# Shaping a minibinder against an MchS3 family protein

The starting design is a 69-residue minibinder with a short strand and three helices, set against an MchS3 family protein from Erwiniaceae.

Starting design: DEGRERLNFEYDPSLSLEESVEAKLARLRERTGAEIPPAVRELVREGFRALPDYAAENGPDAALRLSAQ

Target: MKWKKIYLPGIIALTSLSVHAPPMNIEKKLASVEVFSMGFNGFIAKKMPEQLIYEEALENKNSDSIFKKVIENPDSTPESKAYAACGLWKKNLLNDINPDEILMKKMVTVLRGDILQRESLGSIIHSIKIHGCH

The two are predicted to dock like this:
């Protein structure tokens, strides 16, 4: 049987659990999100994966530090900073941050229900301070 | 440049799933001026994937009305 010498290392690699890349920590997962959304969205009315990442970060024992680091990290997406502002508001810490004007003018891709649009981070933070984050 | 667009889209049974998804993504890009994040793309795909099953269970007219909302 010619195929009895099928090179199992290749087959094993095909079927092996490729667990060798470490999972990103929650701070890095949050920092890379590309849409800001709270609640149920779209035709099938589901939460976005980004909101689930945010909720995991919110329940982390180091949530305050995580959100502050996301806001301060220049490599974090504007969407992640919107989530971080939401988290800091829930902790009564949002007034402790003072983002500069360049950051406040960055545009955020927002999904509100079934409407996709762009909003400035400054507008989002202002709205969170007045209305909360729900 | 605060263009906005609903994720819902009229169900067209003559289009394949991927044709429907790509047509909607093109409209979303046009109306918002933004690149469409992968998670939004998947949400759109899941919606179009569900419409044929809904039509099979409830009739094609019900699926057309739902997709037009």

The binder's strand and the loop after it run along target residues Asp114 to Gln117, making backbone hydrogen bonds. Its first helix meets target Leu116, its second lies across target Val35, Ile44 and Lys46, and its second and third both reach target Phe43.

Every structure here, like every gain, loss or tie, is a computational estimate rather than a measurement. Each variant is made from, and compared with, the best design so far, called the baseline.

## R4K

In what direction, if any, would R4K move predicted binding?

Prediction: No direction; it stays about level. On the binder's strand, Lys4 rests against target Ile115 and Gln117 just as Arg4 does, suggesting that either long, positive side chain serves. The baseline keeps arginine.

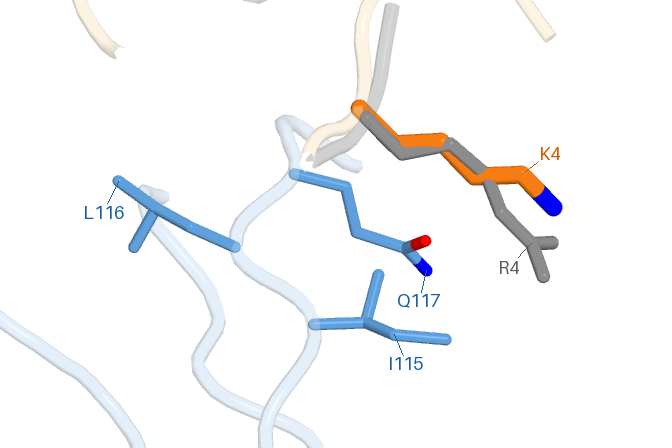
R4K beside target Ile115, Leu116 and Gln117, with the old side chain gray, the new one orange and target residues blue. Here and below, any dashes link polar atoms that lie close in one sampled model; the text goes by what most predictions agree on, which may be fewer bonds.

## L28P/L51I

Is the binder expected to bind better with L28P/L51I?

Prediction: No, worse. In the baseline, binder Leu28 in the first helix touches target Leu116, and binder Leu51 in the second touches target Phe43. The variant cannot be placed reliably. Proline may disrupt the helix, though the two swaps cannot be judged separately. Neither is kept.

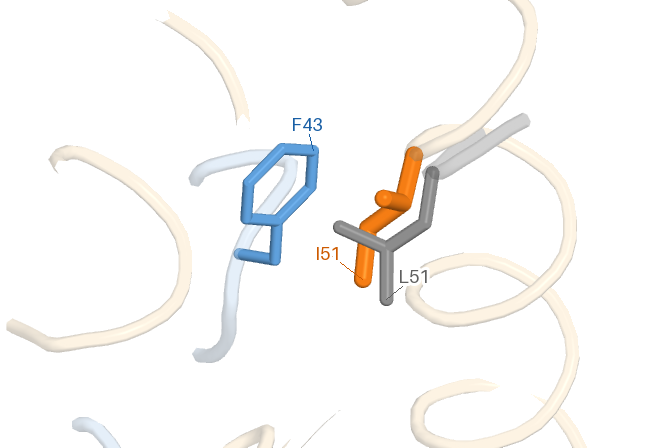
L51I beside target Phe43.

## L43F/L66I

Does L43F/L66I leave modelled binding unchanged?

Prediction: No, binding goes up. In the second helix, binder Phe43 retains leucine's contacts with target Asn41, Ile44 and Lys46, gives up Gly42, and reaches Met48 and Leu111. In the third, binder Ile66 still meets the target's own Phe43, now joined by binder Ala63. The larger ring plausibly fills a greasy patch better, but either swap could contribute. Both enter the baseline.

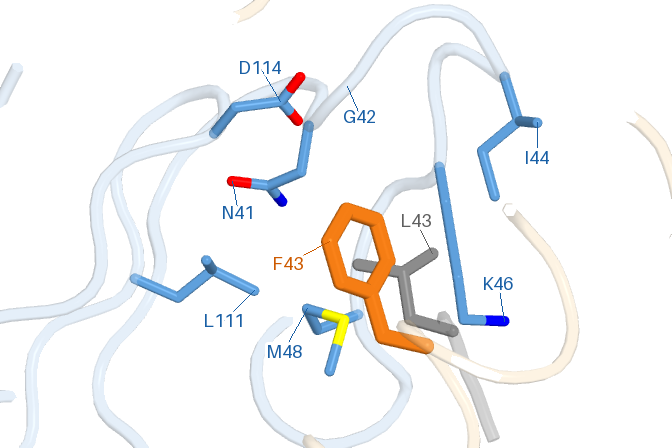
L43F among target Asn41, Ile44, Lys46, Met48 and Leu111.

## E5D/E46Q

Is the E5D/E46Q variant predicted to bind more tightly than the baseline?

Prediction: No, far less tightly. Binder Asp5 preserves the strand's backbone hydrogen bond to target Leu116. In the second helix, however, neutral Gln46 loses the salt bridge that binder Glu46 makes with target Lys46, and binder Phe43 slips off target Ile44 and Lys46. The missing charge pair is a likely cause, though it is not tested alone. Both swaps are dropped.

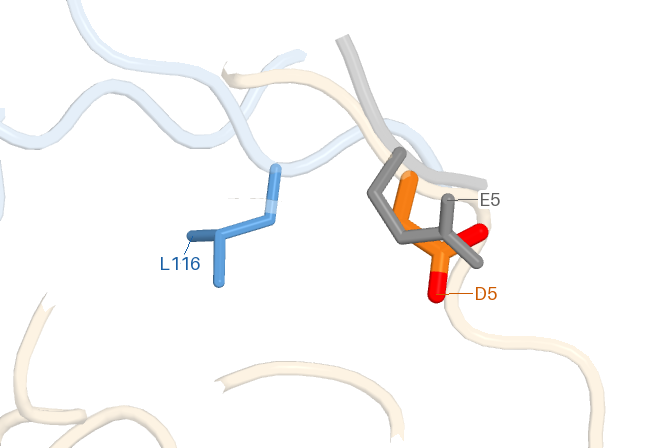
E5D beside target Leu116.

## F43H

Which way, if at all, would F43H shift computed binding?

Prediction: Sharply downward. Binder His43 holds on to target Asn41 and Met48 but loses Ile44, Lys46 and Leu111. An aromatic ring alone seems insufficient: histidine is smaller and more polar, a poorer partner for these stretches of hydrocarbon. Phenylalanine stays.

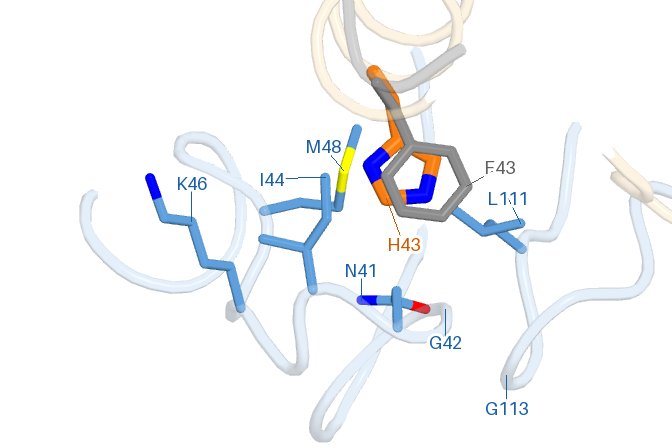
F43H among target Asn41, Ile44, Lys46, Met48 and Leu111.

## A50E

Does the modelled binder bind better with A50E?

Prediction: No, much worse. Binder Ala50, in the second helix, sits against target Phe43, and with glutamate there no dependable binding arrangement emerges. A long, charged side chain probably fits badly where a methyl group meets a ring. The baseline stands.

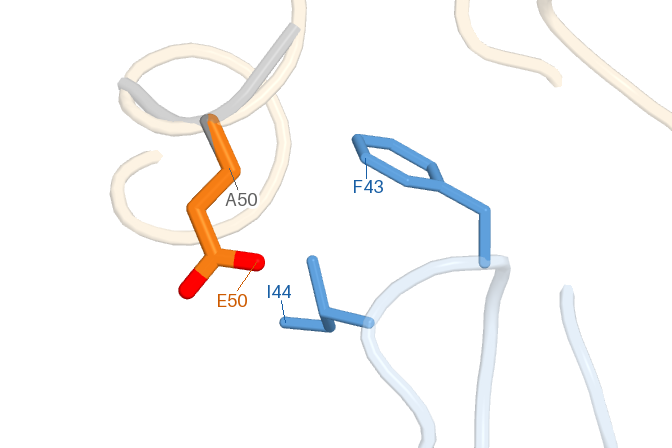
A50E near target Phe43 and Ile44, with the variant laid onto the earlier design's pose.

## S67A

Does S67A leave predicted binding unchanged?

Prediction: No, binding falls steeply. Binder Ser67, in the third helix, hydrogen-bonds to target Asp114, whereas alanine makes no lasting target contact. Binder Phe43 also loses target Ile44 and Lys46, so the hydroxyl may help seat more than its own helix. Serine is retained.

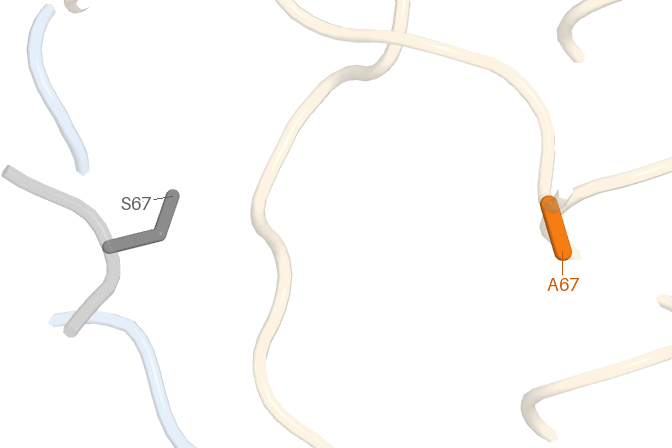
S67A, with the old binder laid onto the new pose and no target residue near enough to draw.

## V40L

Should the V40L variant be expected to bind more tightly than the baseline?

Prediction: No, less tightly. Binder Val40, in the second helix, touches target Val35 and Leu116; leucine reaches only Leu116. Nearby, binder Phe43 loses target Lys46 and Leu111. Both side chains are hydrophobic, so shape is the likelier problem. Valine stays.

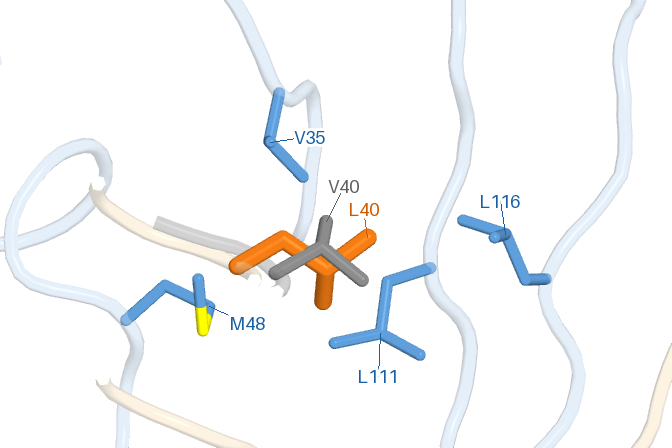
V40L among target Val35, Met48, Leu111 and Leu116.

## F9M/V40A

In what direction, if any, would F9M/V40A move modelled binding?

Prediction: Far downward. In the baseline, the binder's loop residue Phe9 leans on target Phe43, while binder Val40 spans target Val35 and Leu116. The variant has no trustworthy placement. Removing a ring and shortening valine may each strip away useful nonpolar surface, in unknown shares. Neither swap carries forward.

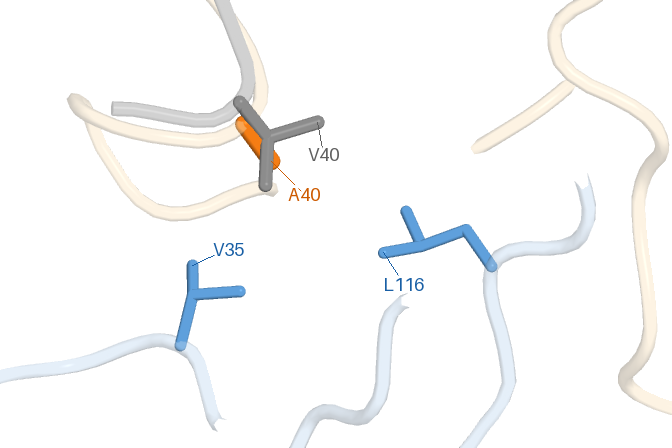
V40A beside target Val35 and Leu116.

## A34L/L51M

Is the binder predicted to bind better with A34L/L51M?

Prediction: No, far worse. Binder Leu34, in a loop, still meets target Arg118, and binder Met51 still meets target Phe43, so their own contacts do not explain the drop. Elsewhere, binder Leu28, Val40 and Phe43 lose target Leu116, Val35 and Lys46 respectively, perhaps reflecting a shifted fit. The baseline is unchanged.

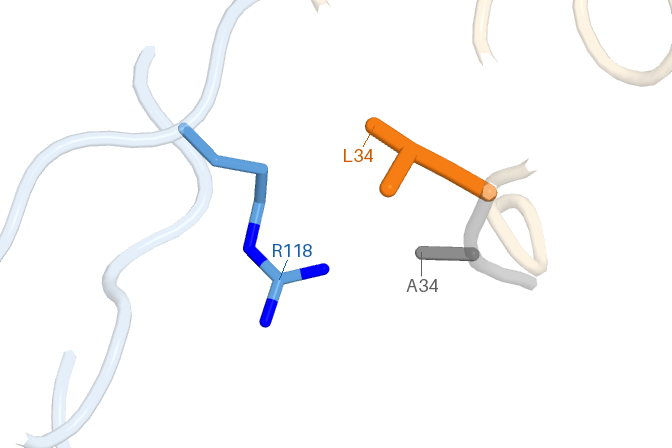
A34L beside target Arg118.

## L7K/S67Y

Does computed binding hold steady with L7K/S67Y?

Prediction: No, it goes down. Both baseline residues hydrogen-bond to target Asp114, with binder Leu7 doing so through its loop backbone. Binder Lys7 finds no stable partner despite its complementary charge, and bulky binder Tyr67 only grazes that aspartate. Binder Arg4 also leaves target Ile115 and Gln117, suggesting a loosened strand. Both swaps are discarded.

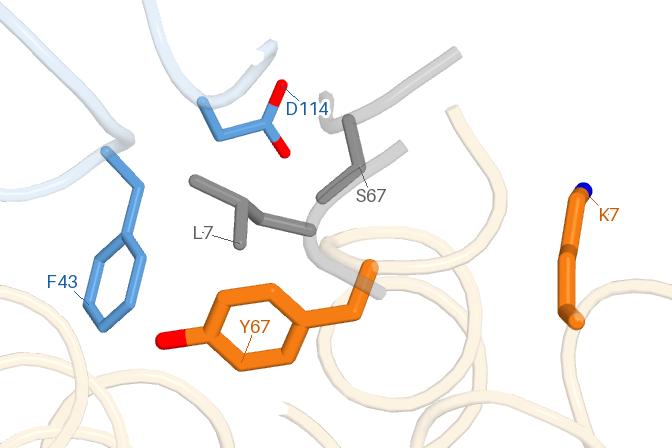
L7K/S67Y near target Phe43 and Asp114, with the old binder laid onto the new pose.

## F43L/I66M

Is the F43L/I66M variant computed to bind more tightly than the baseline?

Prediction: No, less tightly. Back as leucine, binder residue 43 regains target Gly42 but loses Met48 and Leu111. Binder Met66 still touches target Phe43, while binder Leu51 and Ala63 no longer do. This fits a preference for phenylalanine, although methionine may share the blame. The baseline keeps Phe43 and Ile66.

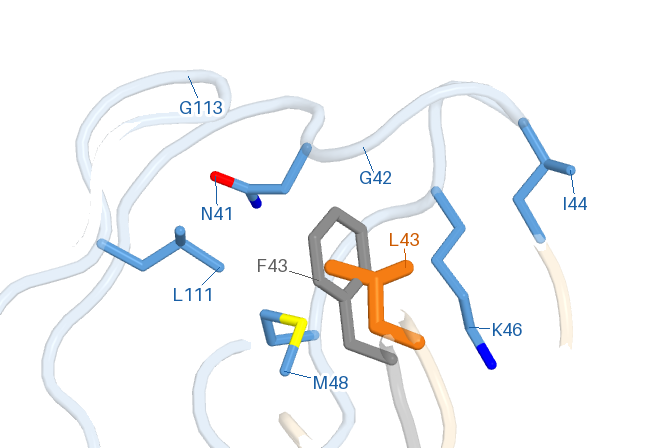
F43L among target Asn41, Gly42, Ile44, Lys46, Met48 and Leu111.

## E46N

Which way, if at all, would E46N move predicted binding?

Prediction: Strongly downward. Shorter and uncharged, binder Asn46 forfeits the salt bridge to target Lys46 and merely brushes target Ile44. Binder Phe43 loses that lysine too. This lone swap echoes E5D/E46Q and strengthens the inference that the charge pair matters. Glutamate remains.

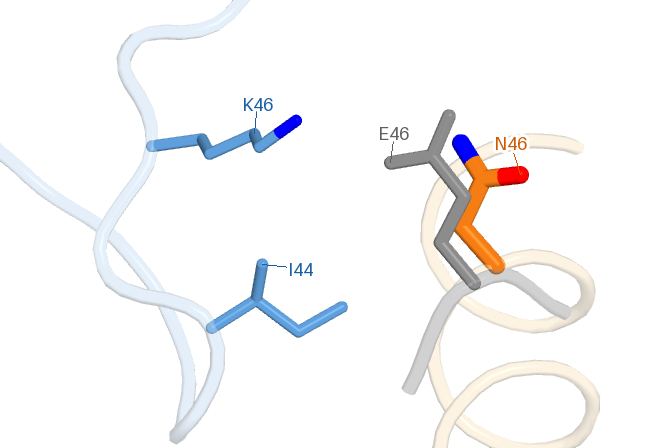
E46N beside target Ile44 and Lys46.

## A39S

Is the binder expected to bind better with A39S?

Prediction: Yes, better. Binder Ala39, in the second helix, only skims target Val35, Met48 and Glu50. Serine hydrogen-bonds to target Glu50 and nestles against Pro49. Its hydroxyl appears to give the carboxylate a partner while adding little bulk. Ser39 joins the baseline.

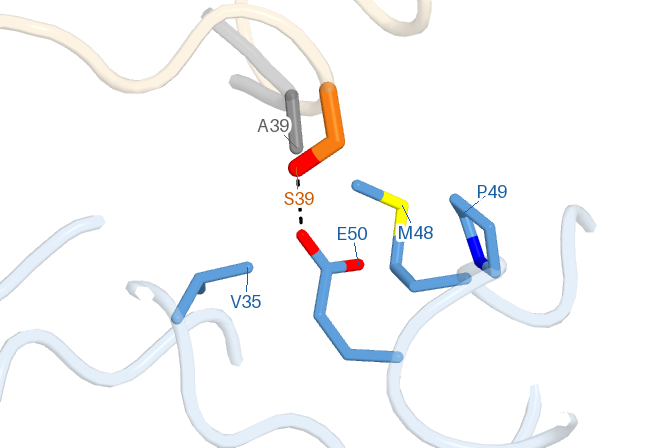
A39S among target Val35, Met48, Pro49 and Glu50.

## Y54Q/A68H

Does Y54Q/A68H leave modelled binding unchanged?

Prediction: No, binding goes down. Binder Tyr54, in the second helix, lies against target Phe43, a contact glutamine does not sustain. Binder residue 68, in the third helix, has no persistent target contact in either form. Losing the aromatic ring is the more apparent explanation, though the swaps are not separated. Neither is adopted.

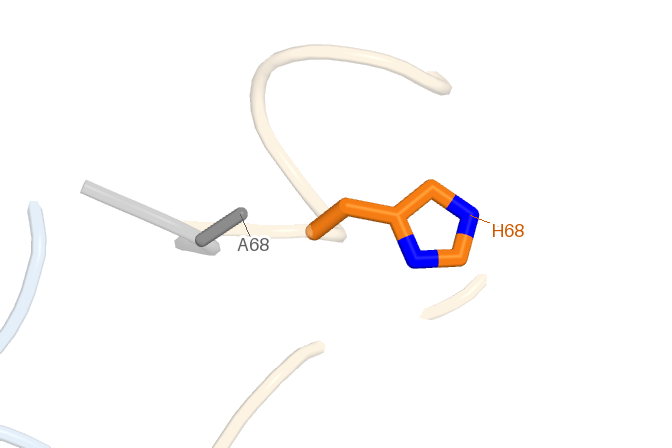
A68H, with the old binder laid onto the new pose and no target residue within drawing range.

## T32L/G47S

Is the T32L/G47S variant predicted to bind more tightly than the baseline?

Prediction: Yes, more tightly. In the first helix, binder Thr32 hardly reaches target Leu116, whereas leucine settles against both Leu116 and Arg118. In the second, binder Ser47 turns glycine's glancing approach to target Phe43 into a firm contact. Either swap may fill a gap, and both enter the baseline.

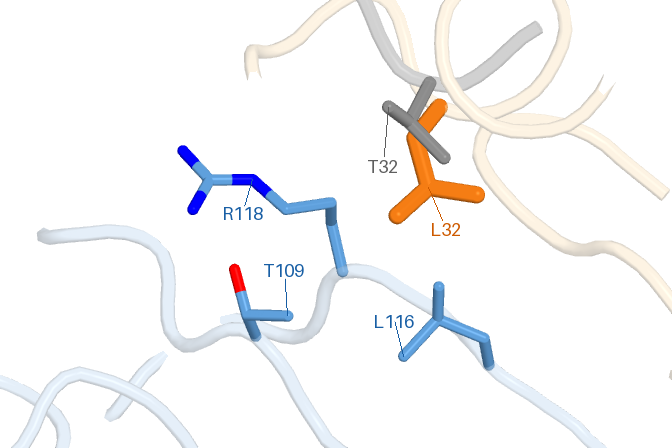
T32L beside target Thr109, Leu116 and Arg118.

## T32L/A39S/L43F/G47S/L66I

The best design carries these five swaps and is predicted to bind far better than the start, with a confidently modelled interface.

Final design: DEGRERLNFEYDPSLSLEESVEAKLARLRERLGAEIPPSVREFVRESFRALPDYAAENGPDAALRISAQ

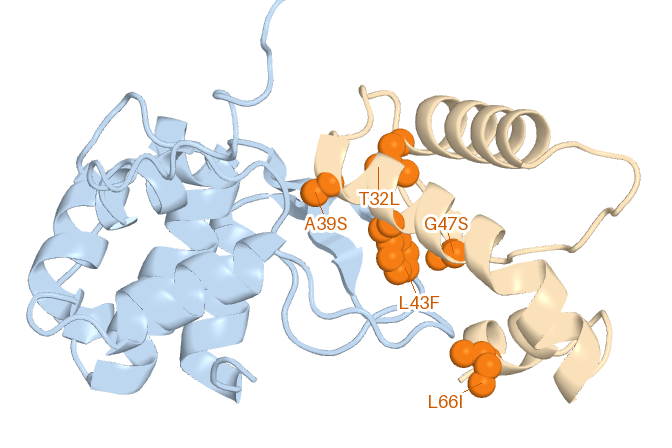
The whole final complex, with the target pale blue, the binder pale orange and side chains that differ from the start as orange spheres.

## What this target wants from a binder

The predictions favor a binder strand whose backbone, with its flanking loops, pairs with target Asp114, Leu116 and Arg118. Arginine and lysine do about equally well at binder position 4.

On the second helix, they favor phenylalanine at binder position 43, reaching target Met48 and Leu111, and compact valine at binder position 40. Target Phe43 is best surrounded by the binder's aromatic Phe9 and Tyr54, aliphatic Leu51 and Ile66, and small Ser47, Ala50 and Ala63, while binder Leu32 covers target Leu116 and Arg118. Within that last group, only Ala50 is tested alone.

The favored polar pairings are binder Glu46 with target Lys46 and binder Ser39 with target Glu50. Binder Ser67 is also worth keeping, although its hydrogen bond to target Asp114 is seen in an earlier baseline and is not among the final contacts.

On the binder, the predictions argue against histidine at 43, a neutral amide at 46, glutamate at 50, leucine at 40, alanine at 67 and, less certainly, proline in the first helix. Added bulk appears useful only where it reaches new target surface without unseating its neighbors.